The target is a DUF433 domain-containing protein from an unclassified Acidobacteriota bacterium, and the binder is an antibody Fv.

Target sequence: MSQATTTVPLSTDEAGVLRVAGTRVSLDSVIYAFLEGATPEEIAQAFPTLDLAAIYSVLGYYLQNRAEVEQYLEQRKVEREELRKEIESRFNPQGLRERLLARKNI

Starting binder: VH: EVQLVQSGAEVKKPGESLRISCKGSGYGLTFLPIEWVRQMPGKGLEWMGDILLVNSATNYSPSFQGHVTISADKSISTAYLQWSSLKASDTAMYYCARIDGKSRTAFAYWGQGTLVTVSS VL: DIVMTQTPLSLPVTPGEPASISCKSSQSLFYSDYGKYALTWYLQKPGQSPQLLIYWASKRASGVPDRFSGSGSGTDFTLKISRVEAEDVGVYYCQNSRTHNRTFGQGTKLEIK

Computed backbone of the complex, before any changes:
Amino acid sequence: MSQATTTVPLSTDEAGVLRVAGTRVSLDSVIYAFLEGATPEEIAQAFPTLDLAAIYSVLGYYLQNRAEVEQYLEQRKVEREELRKEIESRFNPQGLRERLLARKNI
Amino acid sequence: EVQLVQSGAEVKKPGESLRISCKGSGYGLTFLPIEWVRQMPGKGLEWMGDILLVNSATNYSPSFQGHVTISADKSISTAYLQWSSLKASDTAMYYCARIDGKSRTAFAYWGQGTLVTVSS
Amino acid sequence: DIVMTQTPLSLPVTPGEPASISCKSSQSLFYSDYGKYALTWYLQKPGQSPQLLIYWASKRASGVPDRFSGSGSGTDFTLKISRVEAEDVGVYYCQNSRTHNRTFGQGTKLEIK
Repeated sequence: MSQATTTVPLSTDEAGVLRVAGTRVSLDSVIYAFLEGATPEEIAQAFPTLDLAAIYSVLGYYLQNRAEVEQYLEQRKVEREELRKEIESRFNPQGLRERLLARKNI
Repeated sequence: EVQLVQSGAEVKKPGESLRISCKGSGYGLTFLPIEWVRQMPGKGLEWMGDILLVNSATNYSPSFQGHVTISADKSISTAYLQWSSLKASDTAMYYCARIDGKSRTAFAYWGQGTLVTVSS
Repeated sequence: DIVMTQTPLSLPVTPGEPASISCKSSQSLFYSDYGKYALTWYLQKPGQSPQLLIYWASKRASGVPDRFSGSGSGTDFTLKISRVEAEDVGVYYCQNSRTHNRTFGQGTKLEIK
């Protein structure tokens, strides 16, 4: 019996955003947490809807397919930046930076 | 530039099997699903389902679940729509389509269509 | 499933005159992640594949002339053409794009009188 390669646990939502293991957690969130130095175990604590096996599977896929995944993430970054600017034009943006820094430091 | 190229028209009899194809090219093909849309003669558009090429994950319209099979071959960037036993009511134009990151939820790219005619 | 209802189904228009097409959904099309309504308009010209016209209820796709505009919120949406031209002939479809089960309106056939 050959070692079966399981499919990476990804799906798209209606807007084409890659979500992990049937949850609403984006591929972006998992990969960026990893790149900021979080271990898979720390990522599981930050995203309790994900089990550890899904996190390792996604990170393994990323490490084997860096160029493809990073191209996807770069396009997503552009789209997210445009959405952020649109939201900030409708809402008070002053608290957002502070919330992000507080989560990173805490 | 052509993003989605579909297989040619088909003339079939009831009870026969059929697989039609949609070959994609361009950015994001692995990570953006290929969508299938039916248009019966003289009728409107109906979303049938989609497939994500990276892992063959599918979503089906409830109206088409169990009536067609959507599959893919990632190695050749191709999605398939398949019937195990065609009916006369399957006579229609079939389009593939794809979202992009700018429109997000909207079908920005469409194939040229595949006409399937099922008659006895 | 979200039912999409278009009116009118047939729309004869004199060239140079405005046109308006209504689309109503059975449920709100608000997509909270984006703060927008996921309502899409397509045009299918005679003998052609459908083409994207309007997305997020009001955004024009690339290359779409500014005589086309979309509006609406909640469950009620409108496509307007400020001055109909001969090239605008075809069938217009609205689409629920908020859910995986994307559903279309019946279509509105626009014809030149």

The site combines a stretch of strands and loops, from Thr7 to Arg24, with a helical surface from Tyr61 to Arg90. Target residues have no prefix, while H: and L: mark the binder's heavy and light chains. Numbering is sequential along each chain and follows no antibody scheme. All structures and outcomes here are model predictions, and none was measured.

Q: The working design, meaning the best so far, is initially the starting binder. In CDR-H1, H:Thr30 hydrogen-bonds to Glu68 and lies against it. What follows from changing H:threonine 30 to isoleucine?

A: The substitution is predicted to be neutral and is not kept. Isoleucine only grazes Tyr61 and Glu68, while L:Tyr31 gains contact with Glu14 and L:His100 bonds to the Thr12 backbone. The lost hydrogen bond may be dispensable, or offset by these gains.

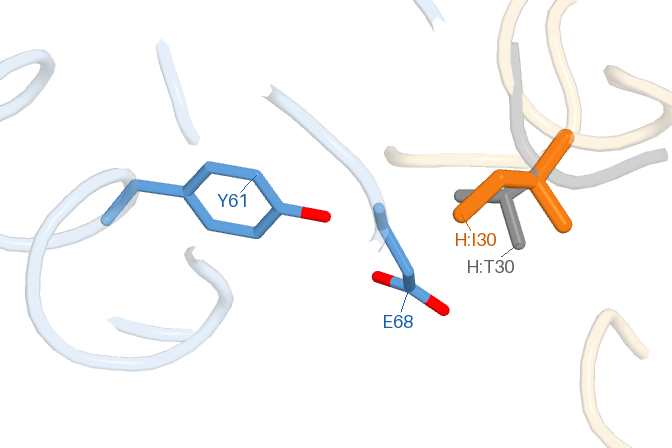
H:Threonine 30 to isoleucine near Tyr61 and Glu68, with the old side chain gray, the new one orange and target residues blue. Dashes in these pictures mark polar contacts in a single prediction; only those that persist from model to model count as bonds in the text.

Q: H:Val54 in CDR-H2 rests on Tyr61, and the backbone of L:Gly35 in CDR-L1 hydrogen-bonds to Arg90. How does a candidate with H:valine 54 to leucine and L:glycine 35 to glutamate fare?

A: It outperforms in silico and becomes the working design. Leucine reaches Val8 and Leu10 as well as Tyr61. Glutamate lies against Ile87 and forms a salt bridge with Arg90. Broader hydrophobic contact and charge pairing could both help, but their contributions cannot be separated.

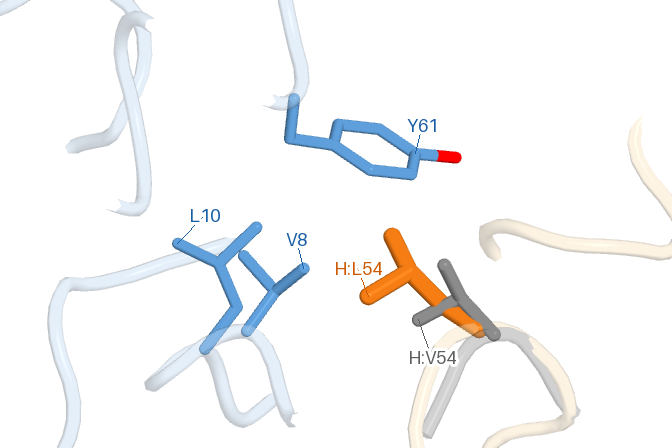
H:Valine 54 to leucine, with Val8, Leu10 and Tyr61.

Q: H:Ala57 in CDR-H2 just brushes Leu10. What does H:alanine 57 to valine do?

A: The ranking is about the same, so alanine stays. Valine skims Leu10 and Ser11, and H:Leu54 loses its contact with Val8. The position seems too peripheral for a little extra bulk to matter.

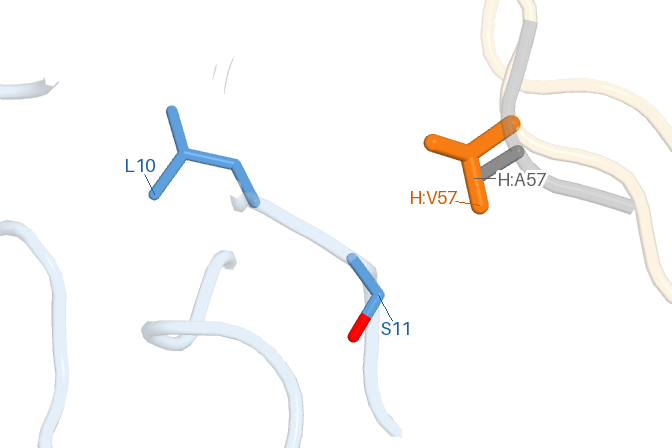
H:Alanine 57 to valine, with Leu10 and Ser11.

Q: In CDR-H3, H:Thr105 sits against Ala15. Where does H:threonine 105 to leucine rank?

A: It ranks lower and is dropped. Leucine contacts Glu14 as well as Ala15, but L:Tyr34 loses its contact with Ala15. The larger side chain may crowd a loop that both chains grip.

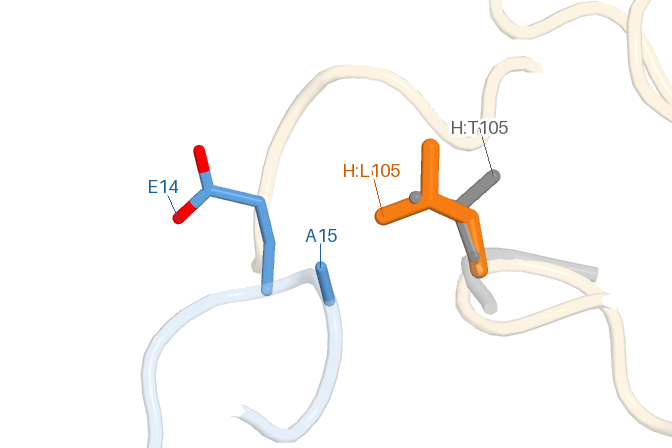
H:Threonine 105 to leucine, with Glu14 and Ala15.

Q: L:Tyr31 in CDR-L1 lies against Glu14 and hydrogen-bonds to it. What is the effect of L:tyrosine 31 to arginine?

A: It is predicted to be strongly deleterious, and the model cannot place the binder reliably. Arginine could in principle pair with glutamate, but charge apparently cannot replace a rigid ring carrying a well-placed hydroxyl. Tyrosine stays.

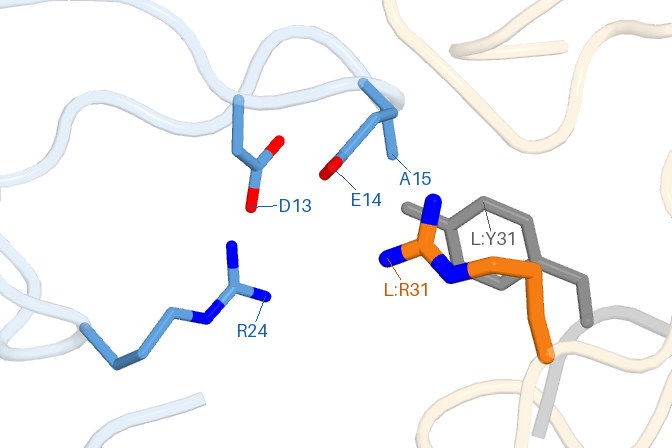
L:Tyrosine 31 to arginine, with Asp13, Glu14, Ala15 and Arg24.

Q: H:Leu54 contacts Val8, Leu10 and Tyr61, while L:Ser97 in CDR-L3 grazes Glu14. What happens with H:leucine 54 to phenylalanine plus L:serine 97 to threonine?

A: The candidate underperforms badly in silico, with no dependable binding geometry, and is set aside. Phenylalanine may be too bulky for a patch that accepts valine and leucine, or threonine's added methyl may disturb CDR-L3. Either could be responsible.

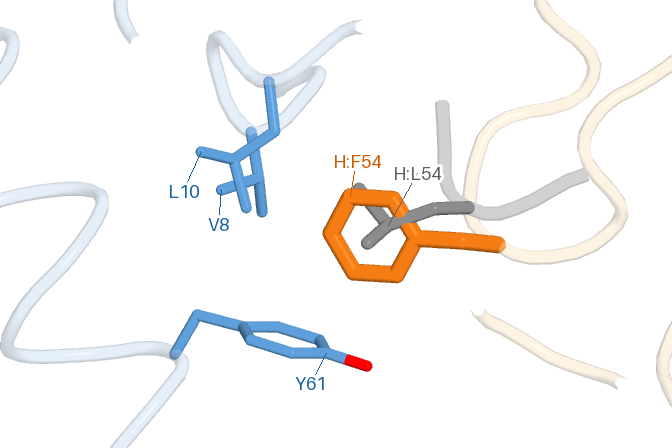
H:Leucine 54 to phenylalanine, with Val8, Leu10 and Tyr61.

Q: L:Tyr31 still provides its ring contact and hydrogen bond to Glu14. How does L:tyrosine 31 to aspartate compare?

A: It ranks far lower, yields no convincing complex and is discarded. Aspartate may be repelled by Asp13 and Glu14. Since arginine also fares poorly, however, the shared cause is more likely the loss of tyrosine's shape and hydroxyl.

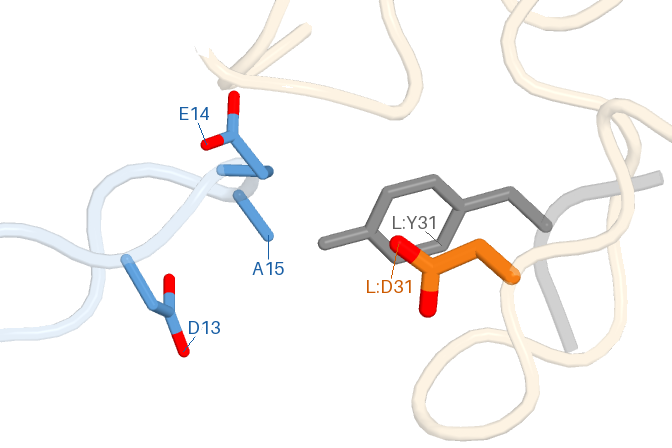
L:Tyrosine 31 to aspartate, with Asp13, Glu14 and Ala15.

Q: H:Pro33 in CDR-H1 rests on Thr12. H:Asn55 in CDR-H2 contacts Thr7 and hydrogen-bonds to the backbone of Val8 and Leu10. What comes of H:proline 33 to serine with H:asparagine 55 to valine?

A: The pair is predicted to be highly deleterious and is not adopted. The binder's placement becomes uncertain. Valine's side chain cannot hydrogen-bond, and serine may loosen a loop that proline stiffens, so the cause is ambiguous.

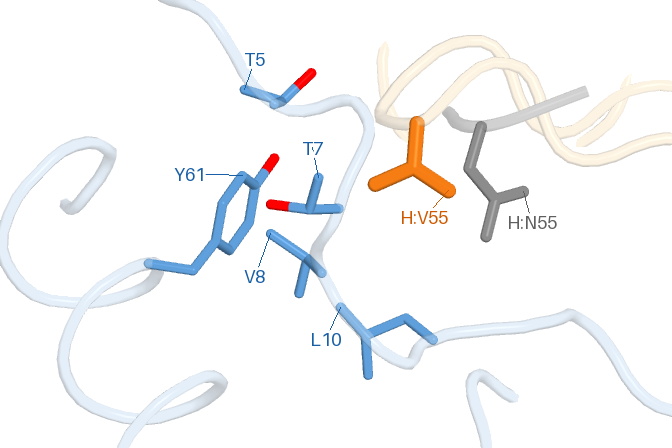
H:Asparagine 55 to valine, with Thr5, Thr7, Val8, Leu10 and Tyr61.

Q: H:Asn55 meets the backbone of Val8 and Leu10 through its amide. What about H:asparagine 55 to aspartate alone?

A: This candidate ranks far lower, with no trustworthy docking, so asparagine remains. Aspartate has nearly the same shape, but it is charged and cannot donate a hydrogen bond. The target's backbone probably needs a partner that both donates and accepts.

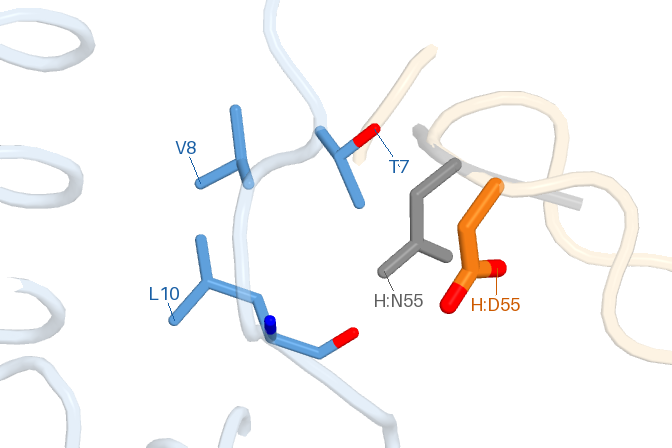
H:Asparagine 55 to aspartate, with Thr7, Val8 and Leu10.

Q: H:Leu52 in CDR-H2 lies over Ser11 and Thr12. How does H:leucine 52 to asparagine perform?

A: It underperforms by a wide margin in silico and is rejected. The model settles on no clear arrangement. Although serine and threonine are polar, leucine probably supplies a nonpolar cover for this strand that an amide cannot.

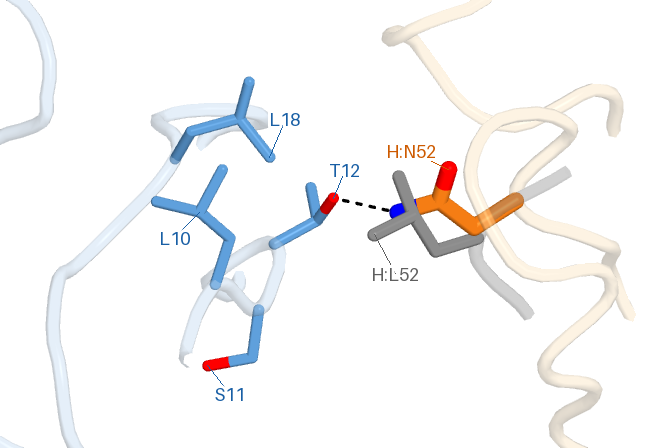
H:Leucine 52 to asparagine, with Leu10, Ser11, Thr12 and Leu18.

Q: L:Tyr34 in CDR-L1 contacts Ala15 and Leu83, and L:Thr99 in CDR-L3 lightly touches Glu14. What results from L:tyrosine 34 to alanine with L:threonine 99 to arginine?

A: The candidate ranks far lower, lacks a reliable complex and is not kept. Alanine removes a ring spanning loop and helix, while arginine may crowd the area around Glu14. Neither substitution is tested alone.

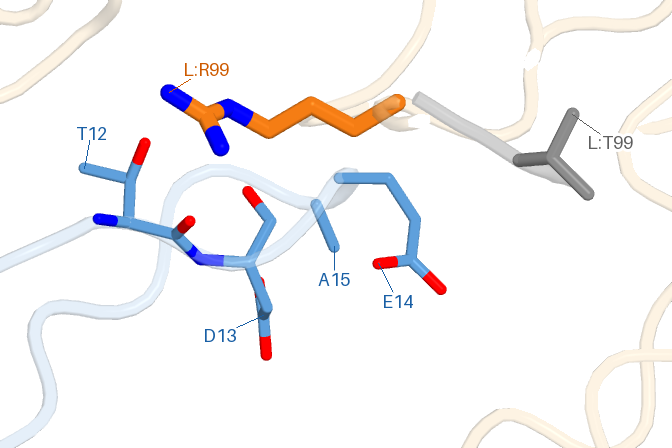
L:Threonine 99 to arginine, laid onto the earlier design's pose, with Thr12, Asp13, Glu14 and Ala15.

Q: L:Arg102 in CDR-L3 hydrogen-bonds to the Glu14 backbone. What does L:arginine 102 to leucine change?

A: It is predicted to be severely deleterious, leaving the binder's position unresolved, so arginine is retained. Leucine offers neither a side-chain hydrogen bond nor a positive charge, and both plausibly matter beside this acidic loop.

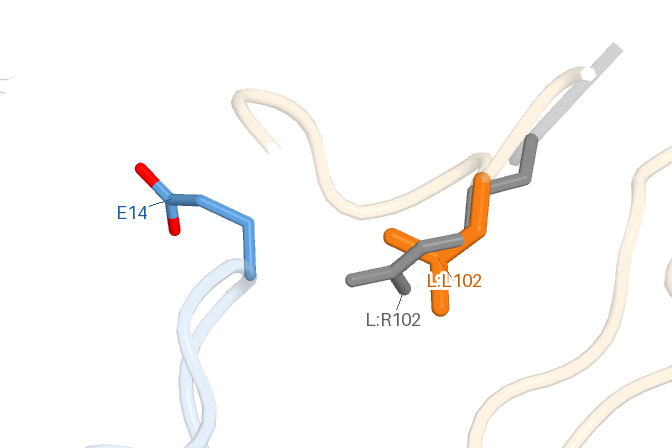
L:Arginine 102 to leucine, with Glu14.

Q: H:Leu32 in CDR-H1 sits against Gly16. What is the outcome of H:leucine 32 to tyrosine?

A: It outperforms by a wide margin in silico and becomes the working design. Tyrosine makes only glancing contact with Gly16, Gln75 and Glu79. Its hydroxyl may suit the polar helix face, but these light contacts do not explain so large a gain.

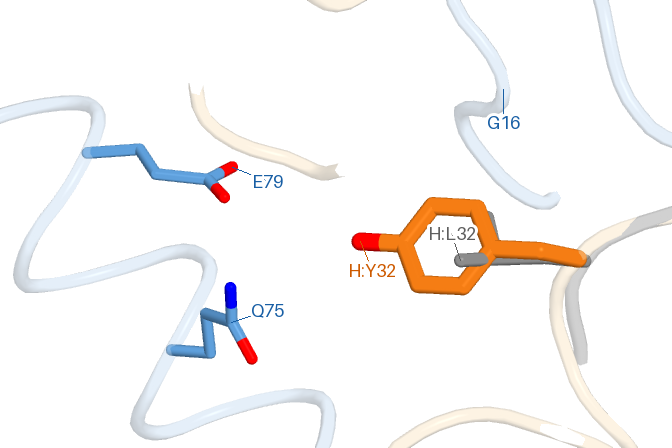
H:Leucine 32 to tyrosine, with Gly16, Gln75 and Glu79.

Q: H:Leu52 now rests on Thr12, and H:Asn55 still bonds to the backbone of Val8 and Leu10. How do H:leucine 52 to glycine and H:asparagine 55 to glycine fare together?

A: They rank far lower and are dropped. H:Gly52 hardly reaches Thr12, and the H:Gly55 backbone bonds to Tyr61 instead. H:Phe31 trades Leu18 and Glu68 for Gln71 and Gln75, and H:Tyr32 gains a hydrogen bond to Glu79. The heavy chain seems to shift once its hold on the strand is gone, consistent with the earlier results at both positions.

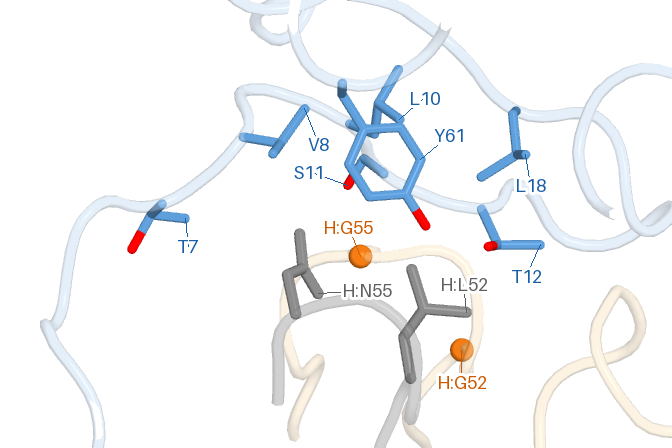
H:Leucine 52 to glycine and H:asparagine 55 to glycine, with Thr7, Val8, Leu10, Ser11, Thr12, Leu18 and Tyr61.

Q: H:Asn55 bonds to the Val8 and Leu10 backbone, while L:Asp33 in CDR-L1 skims Arg19, Arg24 and Leu83. What follows from H:asparagine 55 to leucine with L:aspartate 33 to glutamate?

A: The candidate underperforms heavily in silico and is not carried forward. Leucine contacts Leu10 and Tyr61, and glutamate forms a salt bridge with Arg24, but H:Phe31 again leaves Leu18 and Glu68. Losing asparagine's backbone bonds is the likelier cause, as every candidate without it ranks far lower, though the glutamate may contribute.

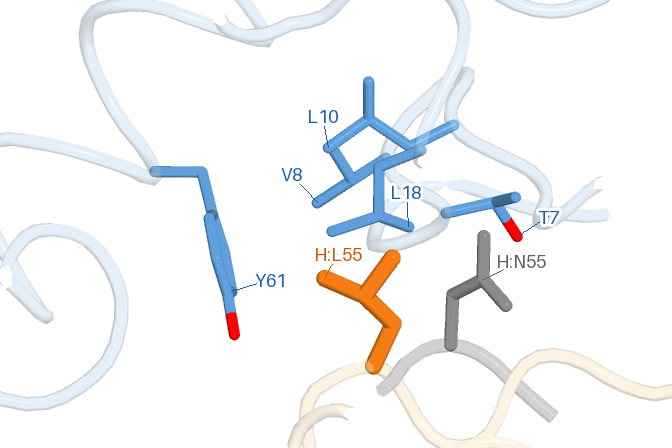
H:Asparagine 55 to leucine, with Thr7, Val8, Leu10, Leu18 and Tyr61.

Q: H:Gly28 in CDR-H1 has no consistent contact with the target. What does H:glycine 28 to leucine do?

A: It is predicted to be beneficial and is kept. Leucine lies against Gln71, Tyr72 and Gln75, and H:Tyr32 gains a hydrogen bond to Gln75, although H:Leu54 loses contact with Val8. The new side chain probably covers unused helix surface.

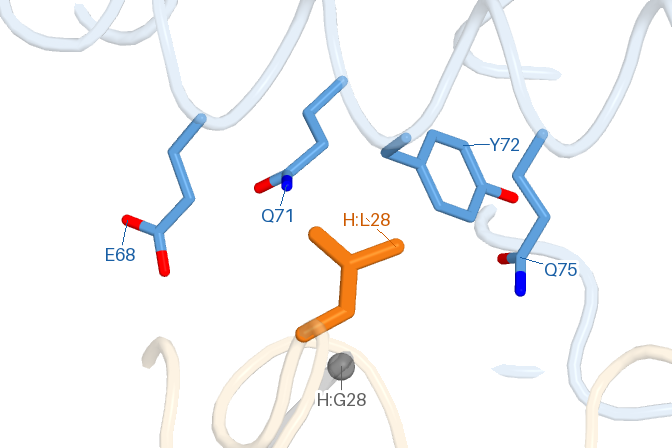
H:Glycine 28 to leucine, with Glu68, Gln71, Tyr72 and Gln75.

This working design is the best overall, carrying H:Leu28, H:Tyr32, H:Leu54 and L:Glu35. It ranks far higher than the start, and its interface is predicted with confidence.

Final binder: VH: EVQLVQSGAEVKKPGESLRISCKGSGYLLTFYPIEWVRQMPGKGLEWMGDILLLNSATNYSPSFQGHVTISADKSISTAYLQWSSLKASDTAMYYCARIDGKSRTAFAYWGQGTLVTVSS VL: DIVMTQTPLSLPVTPGEPASISCKSSQSLFYSDYEKYALTWYLQKPGQSPQLLIYWASKRASGVPDRFSGSGSGTDFTLKISRVEAEDVGVYYCQNSRTHNRTFGQGTKLEIK

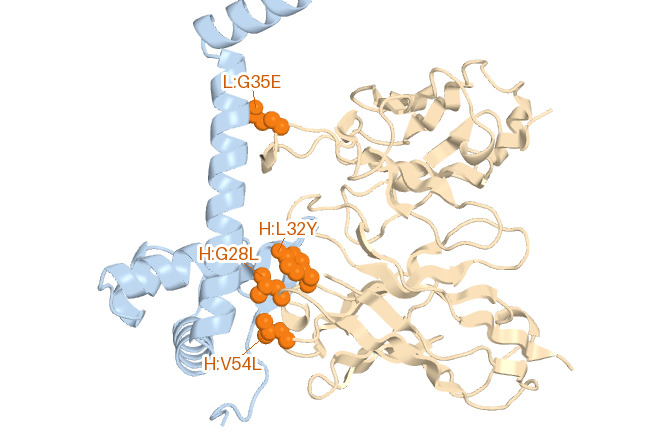
The whole final complex, with the target pale blue, the binder pale orange and side chains that differ from the start as orange spheres.

Along the target's first strand, the predictions favor an amide at H:Asn55 for the Val8 and Leu10 backbone, flanked by aliphatic side chains: H:Leu52 on Thr12 and Leu18, and H:Leu54 on Leu10 and Tyr61. At the Glu14 loop, they favor the ring and hydroxyl of L:Tyr31, a backbone hydrogen bond from L:Arg102 and a compact H:Thr105.

On the helix, they favor hydrophobic cover from H:Leu28 and a polar aromatic at H:Tyr32 near Gln75. The final model also places H:Phe31 against Leu18, Val69 and Tyr72 and pairs L:Glu35 with Arg90, though neither is tested alone. The predictions argue against charged replacements for L:Tyr31, a polar swap at H:Leu52, added bulk at H:Thr105, and trading the backbone hydrogen bonds of H:Asn55 or L:Arg102 for hydrophobic contact.